A lone tryptophan lies among many arginines at the binding site of this target, a DUF448 domain-containing protein from Corynebacterium. A 63-residue minibinder is edited against it, and each mutant is compared with the parent sequence, the best design so far. All structures and binding outcomes here are computer predictions, not measurements.

Target sequence: MRTCIATRQVLPEKVLLRCVASHRPDGTVVILPDPRRRSPGRGAWISPTVDAWETAVSRRAFSRALRVPADADPGPVRDYIGHIGRDHPRQAERTEH

Starting binder: PKPMNEEEEDAYLLYKTKLKGDDFEDLDAEDFEEAIQIFRDQGEIELAKRFREKYEEYLKKNQ

Predicted starting complex, target first:
Amino acid sequence: MRTCIATRQVLPEKVLLRCVASHRPDGTVVILPDPRRRSPGRGAWISPTVDAWETAVSRRAFSRALRVPADADPGPVRDYIGHIGRDHPRQAERTEH
Amino acid sequence: PKPMNEEEEDAYLLYKTKLKGDDFEDLDAEDFEEAIQIFRDQGEIELAKRFREKYEEYLKKNQ
Repeated sequence: MRTCIATRQVLPEKVLLRCVASHRPDGTVVILPDPRRRSPGRGAWISPTVDAWETAVSRRAFSRALRVPADADPGPVRDYIGHIGRDHPRQAERTEH
Repeated sequence: PKPMNEEEEDAYLLYKTKLKGDDFEDLDAEDFEEAIQIFRDQGEIELAKRFREKYEEYLKKNQ
């Protein structure tokens, strides 16, 4: 069970997206999705929805949870969430009764 | 109880939820110390005590 940083709900790991910080050589920090949960170190867990992502950004929850500067870029997580829905439209259409 | 800004209130609610859900796996010593201080500042003596007990478990695990 993990706690979503956006909704503050305790949920099974399987329904949450793990995120990690990546420190770039130029000194910038980005927040990356870790859907396979293979990245070592400090992680943050979020419901994989745009609404949860927006809430987390608005509360600076990524920065607090990952101990990174407030200007860390959470864009890759939003891109991943969007790609989940876009990359599998046929699966969504086939998943019926 | 000490007045809280929005960031402190968010941390308070998150740590309270983590305690209730027994979700400490991603916390380090700085997190435990911060949570205990937030609860003490708010007069939450029982929450601070319960979190301190979890901190002691964490320290044993990370010897």

At the start, the binder's first helix lies against target Thr3, Arg8, Arg59 and Arg64. The following loop meets target Arg2, Thr3, Arg42, Trp45 and Arg67, and the second helix faces target Arg42, Arg64 and Arg67.

## Positions 28 and 30

What happens on changing the binder's loop residue Asp28 to Gln and second-helix Glu30 to Gln?

The pair is predicted to diminish binding. Asp28 forms salt bridges with target Arg42 and Arg67, while Glu30 rests against Arg67 and pairs with its charge. The mutant cannot be placed reliably, plausibly because neutral amides attract arginine less than acids do.

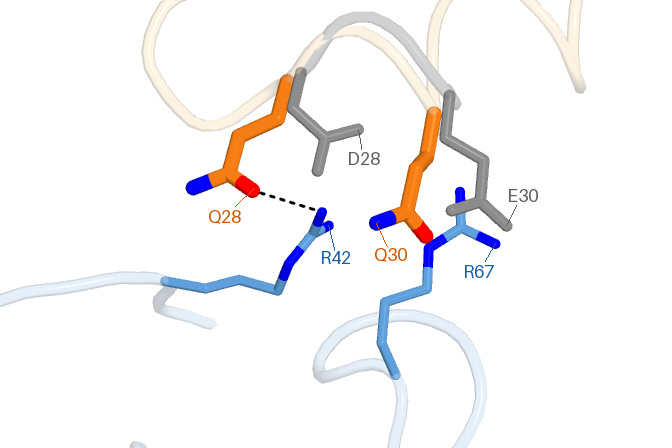
Asp28 to Gln and Glu30 to Gln, with old side chains gray, new ones orange, and target Arg42 and Arg67 blue. Throughout, dashed lines are the polar contacts of just the one model drawn; the text counts only contacts that most of the models share.

## Position 22

How does Asp22 to Gly, in the binder's loop, fare?

The modelled interaction gets stronger, and this mutant becomes the parent sequence. Neither residue keeps a lasting contact with the target, so contacts do not explain the gain. Glycine may let the loop bend more comfortably.

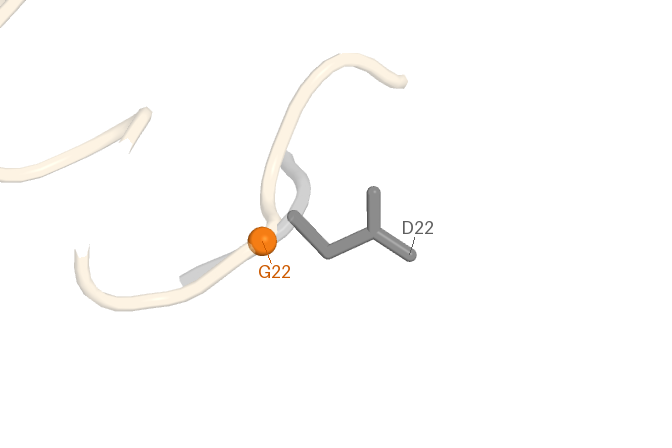
Asp22 to Gly, with no target residue near enough to draw.

## Position 13

What does Leu13 to Glu do in the binder's first helix?

This mutant is expected to be a much weaker binder. Leucine lies against target Arg8, a strand residue, whereas the glutamate version finds no dependable placement. Arginine has a hydrocarbon stem as well as a charged tip, and nonpolar packing may matter more here than opposite charge.

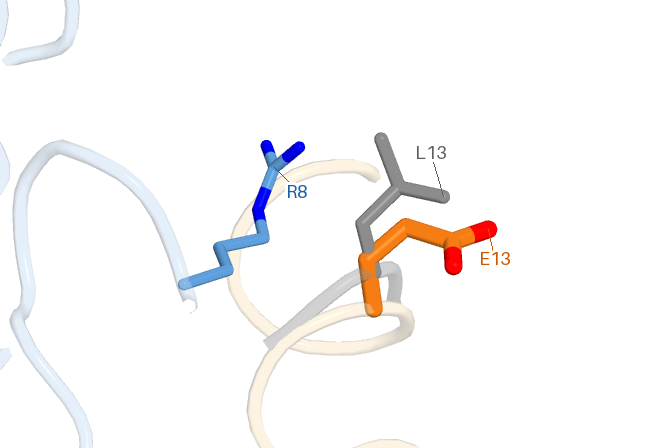
Leu13 to Glu beside target Arg8.

## Position 34

What follows from Glu34 to Tyr in the binder's second helix?

The modelled interaction gets weaker. Glutamate forms a salt bridge with target Arg64, while the uncharged tyrosine finds no lasting partner. Binder Asp10 also loses its bridge to target Arg59, so the cost may extend beyond the edited position.

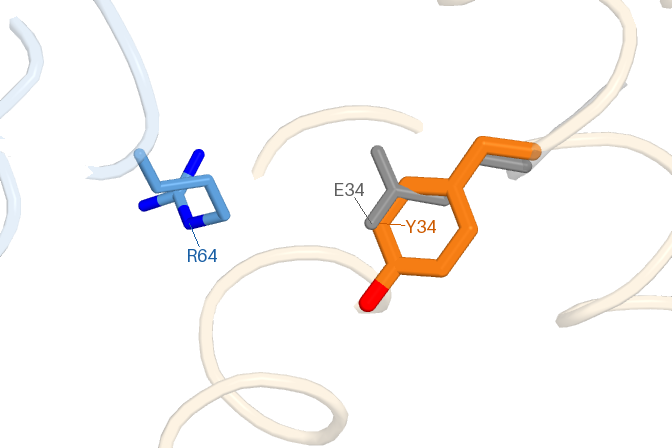
Glu34 to Tyr near target Arg64.

## Positions 11 and 25

How does the binder respond to Ala11 to Asn in its first helix and Glu25 to Asp in its loop?

Together they are predicted to diminish binding sharply. Ala11 sits against target Arg64 and Glu25 against target Arg2, but the mutant's position is uncertain. An added amide or a shortened acid could disturb that packing, and their effects cannot be separated.

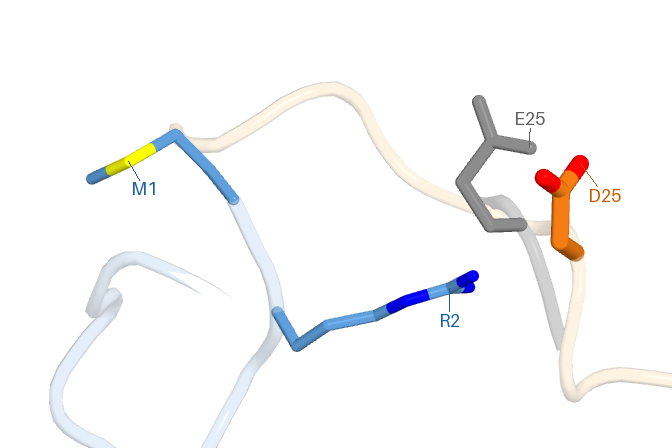
Glu25 to Asp with target Met1 and Arg2.

## Position 28

What is the effect of Asp28 to Met in the binder's loop?

The modelled interaction gets far weaker. Aspartate bridges target Arg42 and Arg67, both in loops, and with methionine no convincing complex emerges. The likely reason is that an uncharged side chain cannot balance these two positive charges.

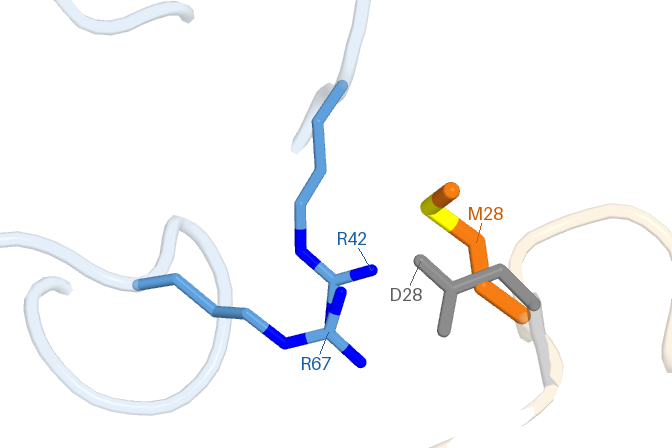
Asp28 to Met, overlaid on the parent's pose, with target Arg42 and Arg67.

## Positions 10 and 34

What comes of Asp10 to Tyr and Glu34 to Ile, in the binder's first and second helices?

A much weaker binder is expected. Asp10 pairs with target Arg8 and Arg59, and Glu34 with target Arg64. Neither replacement is charged, and the mutant has no clear docking position. Losing both acids probably hurts, though each edit's share is unknown.

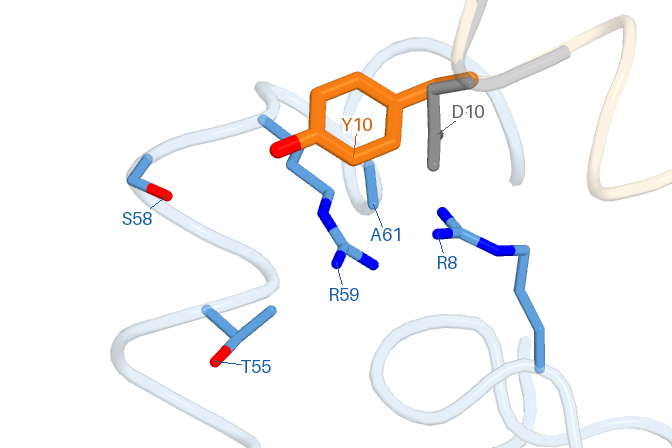
Asp10 to Tyr, overlaid on the parent's pose, near target Arg8, Arg59 and Ala61.

## Position 28

How does Asp28 to Leu affect the binder's loop?

It is predicted to diminish binding greatly. Leucine branches like aspartate but cannot reproduce its salt bridges to target Arg42 and Arg67, and the complex is left poorly defined. Similar shape seems no substitute for charge.

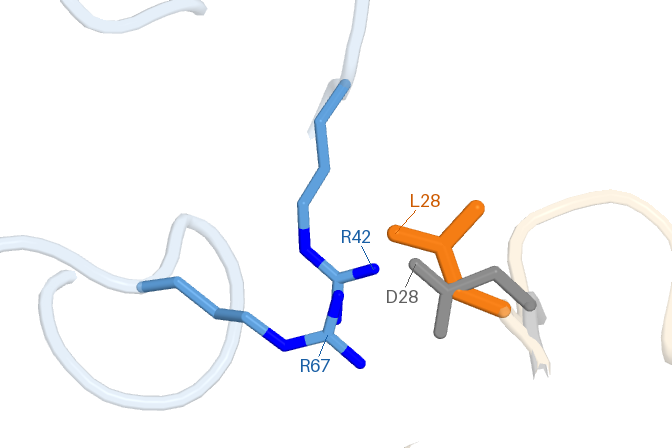
Asp28 to Leu, overlaid on the parent's pose, beside target Arg42 and Arg67.

## Position 14

What happens with Leu14 to Phe in the binder's first helix?

The modelled interaction gets much weaker. Leucine only grazes target Thr3, Cys4 and Arg8, yet the phenylalanine mutant has no trustworthy fit. Light contact need not mean spare room, and the rigid ring may be too bulky.

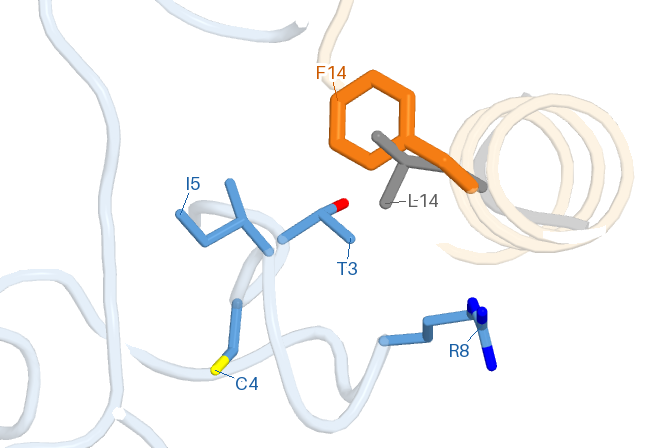
Leu14 to Phe among target Thr3, Cys4, Ile5 and Arg8.

## Positions 10 and 13

How do Asp10 to Pro and Leu13 to Lys fare in the binder's first helix?

This mutant is expected to be a far weaker binder. Asp10 bridges target Arg8 and Arg59, and Leu13 leans on Arg8, but no reliable arrangement follows the edits. Proline removes a charge and may distort the helix, while lysine may repel the arginine.

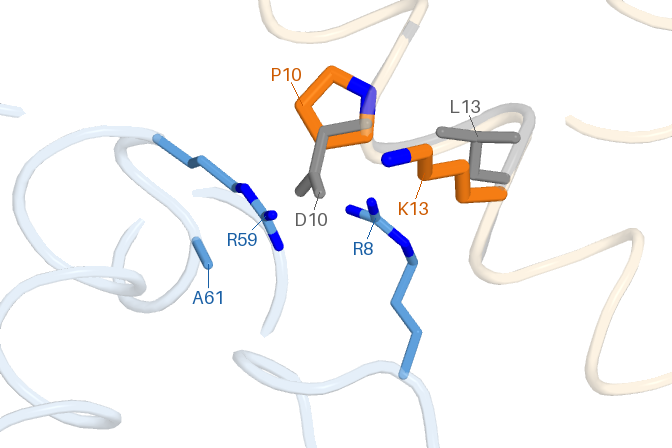
Asp10 to Pro and Leu13 to Lys, overlaid on the parent's pose, with target Arg8, Arg59 and Ala61.

## Position 13

What results from Leu13 to Val in the same binder helix?

The edit is predicted to diminish binding steeply. Leucine's packing against target Arg8 gives way to an uncertain placement. Valine is also nonpolar, but it is shorter and less suited to helices, so reach or helix stability may matter too.

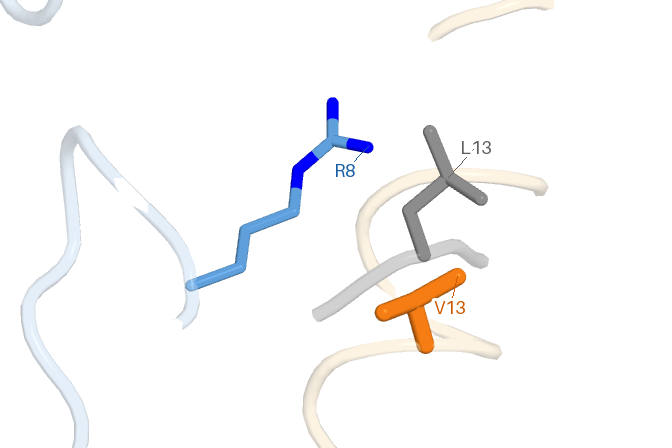
Leu13 to Val next to target Arg8.

## Positions 7 and 18

What do Glu7 to Asp and Lys18 to Gln do in the binder's first helix?

They are predicted to boost binding, and both join Gly22 in the parent sequence. Glu7 only brushes target Arg64, whereas Asp7 forms a salt bridge with target Arg60. Gln18 keeps lysine's packing against target Thr3 while shedding a positive charge near an arginine-rich surface. Either edit, or both, could account for the gain.

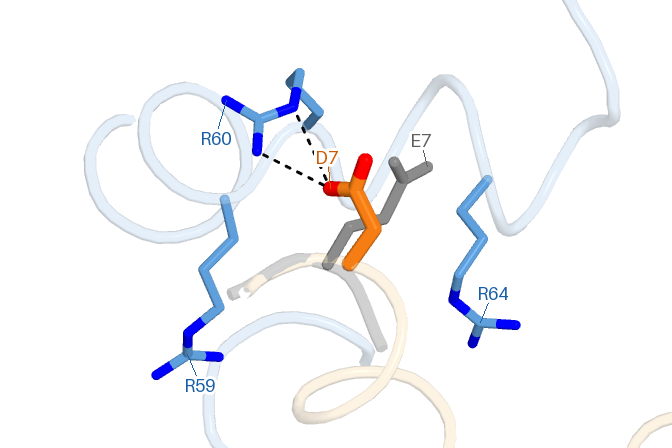
Glu7 to Asp with target Arg59, Arg60 and Arg64.

## Position 11

How does Ala11 to Asp play out in the binder's first helix?

The mutant is expected to be a stronger binder and becomes the parent sequence. Alanine merely rests against target Arg64, a helix residue, while aspartate forms a salt bridge with it. Binder Asp7 and Asp10 also gain packing against that arginine, and Asp7 bridges to it, suggesting that the acids hold it jointly.

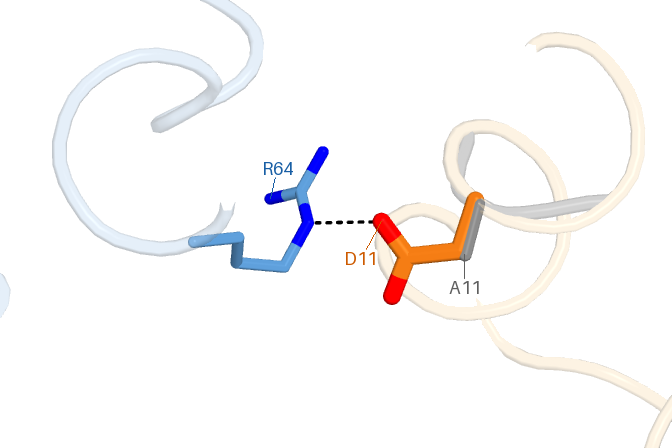
Ala11 to Asp beside target Arg64.

## Positions 17 and 28

What follows from Thr17 to Ala in the binder's first helix with Asp28 to Arg in its loop?

The modelled interaction gets far weaker. Thr17 touches target Arg8 and Asp28 bridges target Arg42 and Arg67, while the mutant's contacts cannot be trusted. Charge reversal probably brings repulsion, and the smaller alanine may also give up packing.

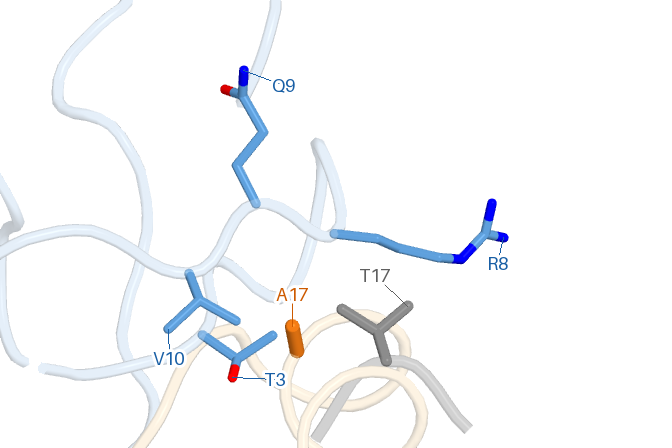
Thr17 to Ala, overlaid on the parent's pose, near target Thr3, Arg8, Gln9 and Val10.

## Positions 28 and 53

What if the binder combines Asp28 to Arg with Glu53 to Arg in its third helix?

The combination is predicted to diminish binding severely. Glu53 has no regular target partner, whereas Asp28 pairs with target Arg42 and Arg67. The mutant lacks a clear placement, and position 28 is the likelier cause, although both edits add positive charge.

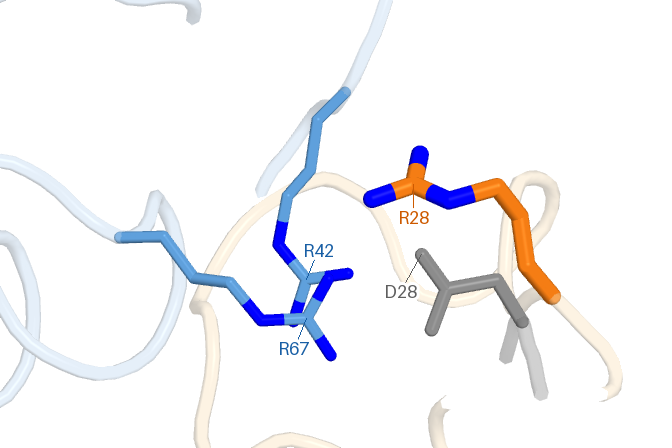
Asp28 to Arg, overlaid on the parent's pose, with target Arg42 and Arg67.

## Positions 11 and 18

How does the binder take Asp11 to Asn and Gln18 to Met in its first helix?

A far weaker binder is expected. Asp11 bridges target Arg64 and Gln18 lies against target Thr3, but the mutant docks without certainty. Asparagine keeps aspartate's shape without its charge, a plausible cause, though methionine may contribute.

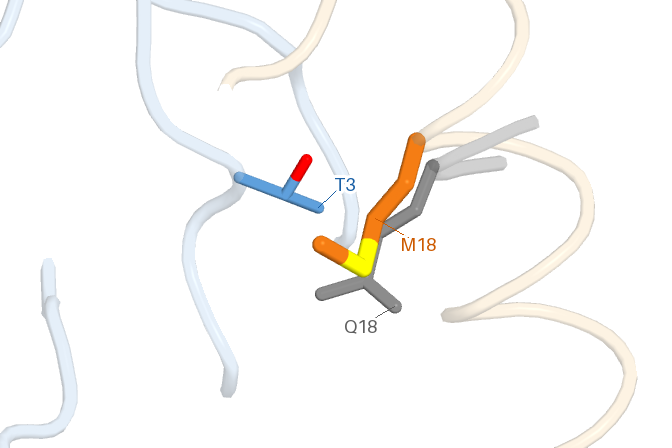
Gln18 to Met beside target Thr3.

## Positions 19 and 28

What comes of Leu19 to Phe in the binder's first helix alongside Asp28 to Arg?

The modelled interaction gets much weaker. Leu19 makes no consistent target contact, while Asp28 pairs with target Arg42 and Arg67. No dependable complex appears, which again fits repulsion between arginines, though phenylalanine's effect is not isolated.

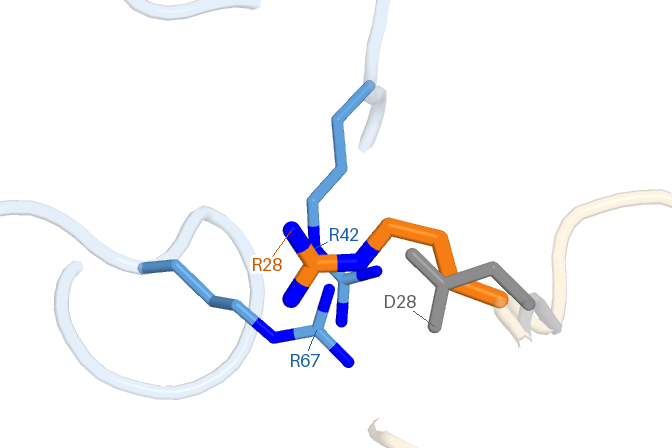
Asp28 to Arg, overlaid on the parent's pose, facing target Arg42 and Arg67.

## What this target wants

The best design carries Glu7 to Asp, Ala11 to Asp, Lys18 to Gln and Asp22 to Gly. It is expected to be a far stronger binder than the starting design, and its interface is modelled with confidence.

Final binder: PKPMNEDEEDDYLLYKTQLKGGDFEDLDAEDFEEAIQIFRDQGEIELAKRFREKYEEYLKKNQ

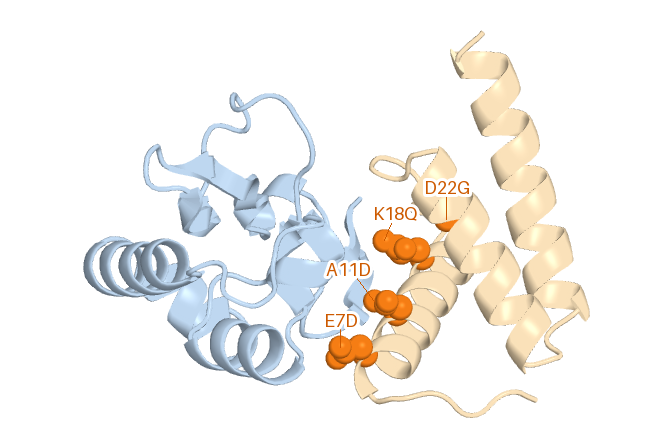
The final complex, with the target pale blue, the binder pale orange, and side chains that differ from the start as orange spheres.

The predictions favor two acidic clusters on the binder. Asp7, Asp10 and Asp11 share target Arg64 and between them reach target Arg8, Arg59 and Arg60. Asp28 and Asp31 pair with target Arg42 and Arg67, with binder Glu30 also engaging the latter.

Between the clusters, the favored binder sets Leu13 and Thr17 against target Arg8, Leu14 against target Ile5, and Gln18 against target Thr3. Its loop has glycine at 22, while Asp23, Glu25 and Asp26 gather around target Arg2. Binder Asp23 hydrogen-bonds to target Thr3 and binder Asp26 to target Trp45, though no mutant tests either.

The predictions argue against nonpolar or positive residues at binder position 28, glutamate or valine at 13, phenylalanine at 14 and tyrosine at 34. Swapping salt-bridging acids for amides also looks unfavorable, although that evidence comes from paired edits. Overall, they favor acids where the target's arginines offer their charge, and leucines kept at binder positions 13 and 14.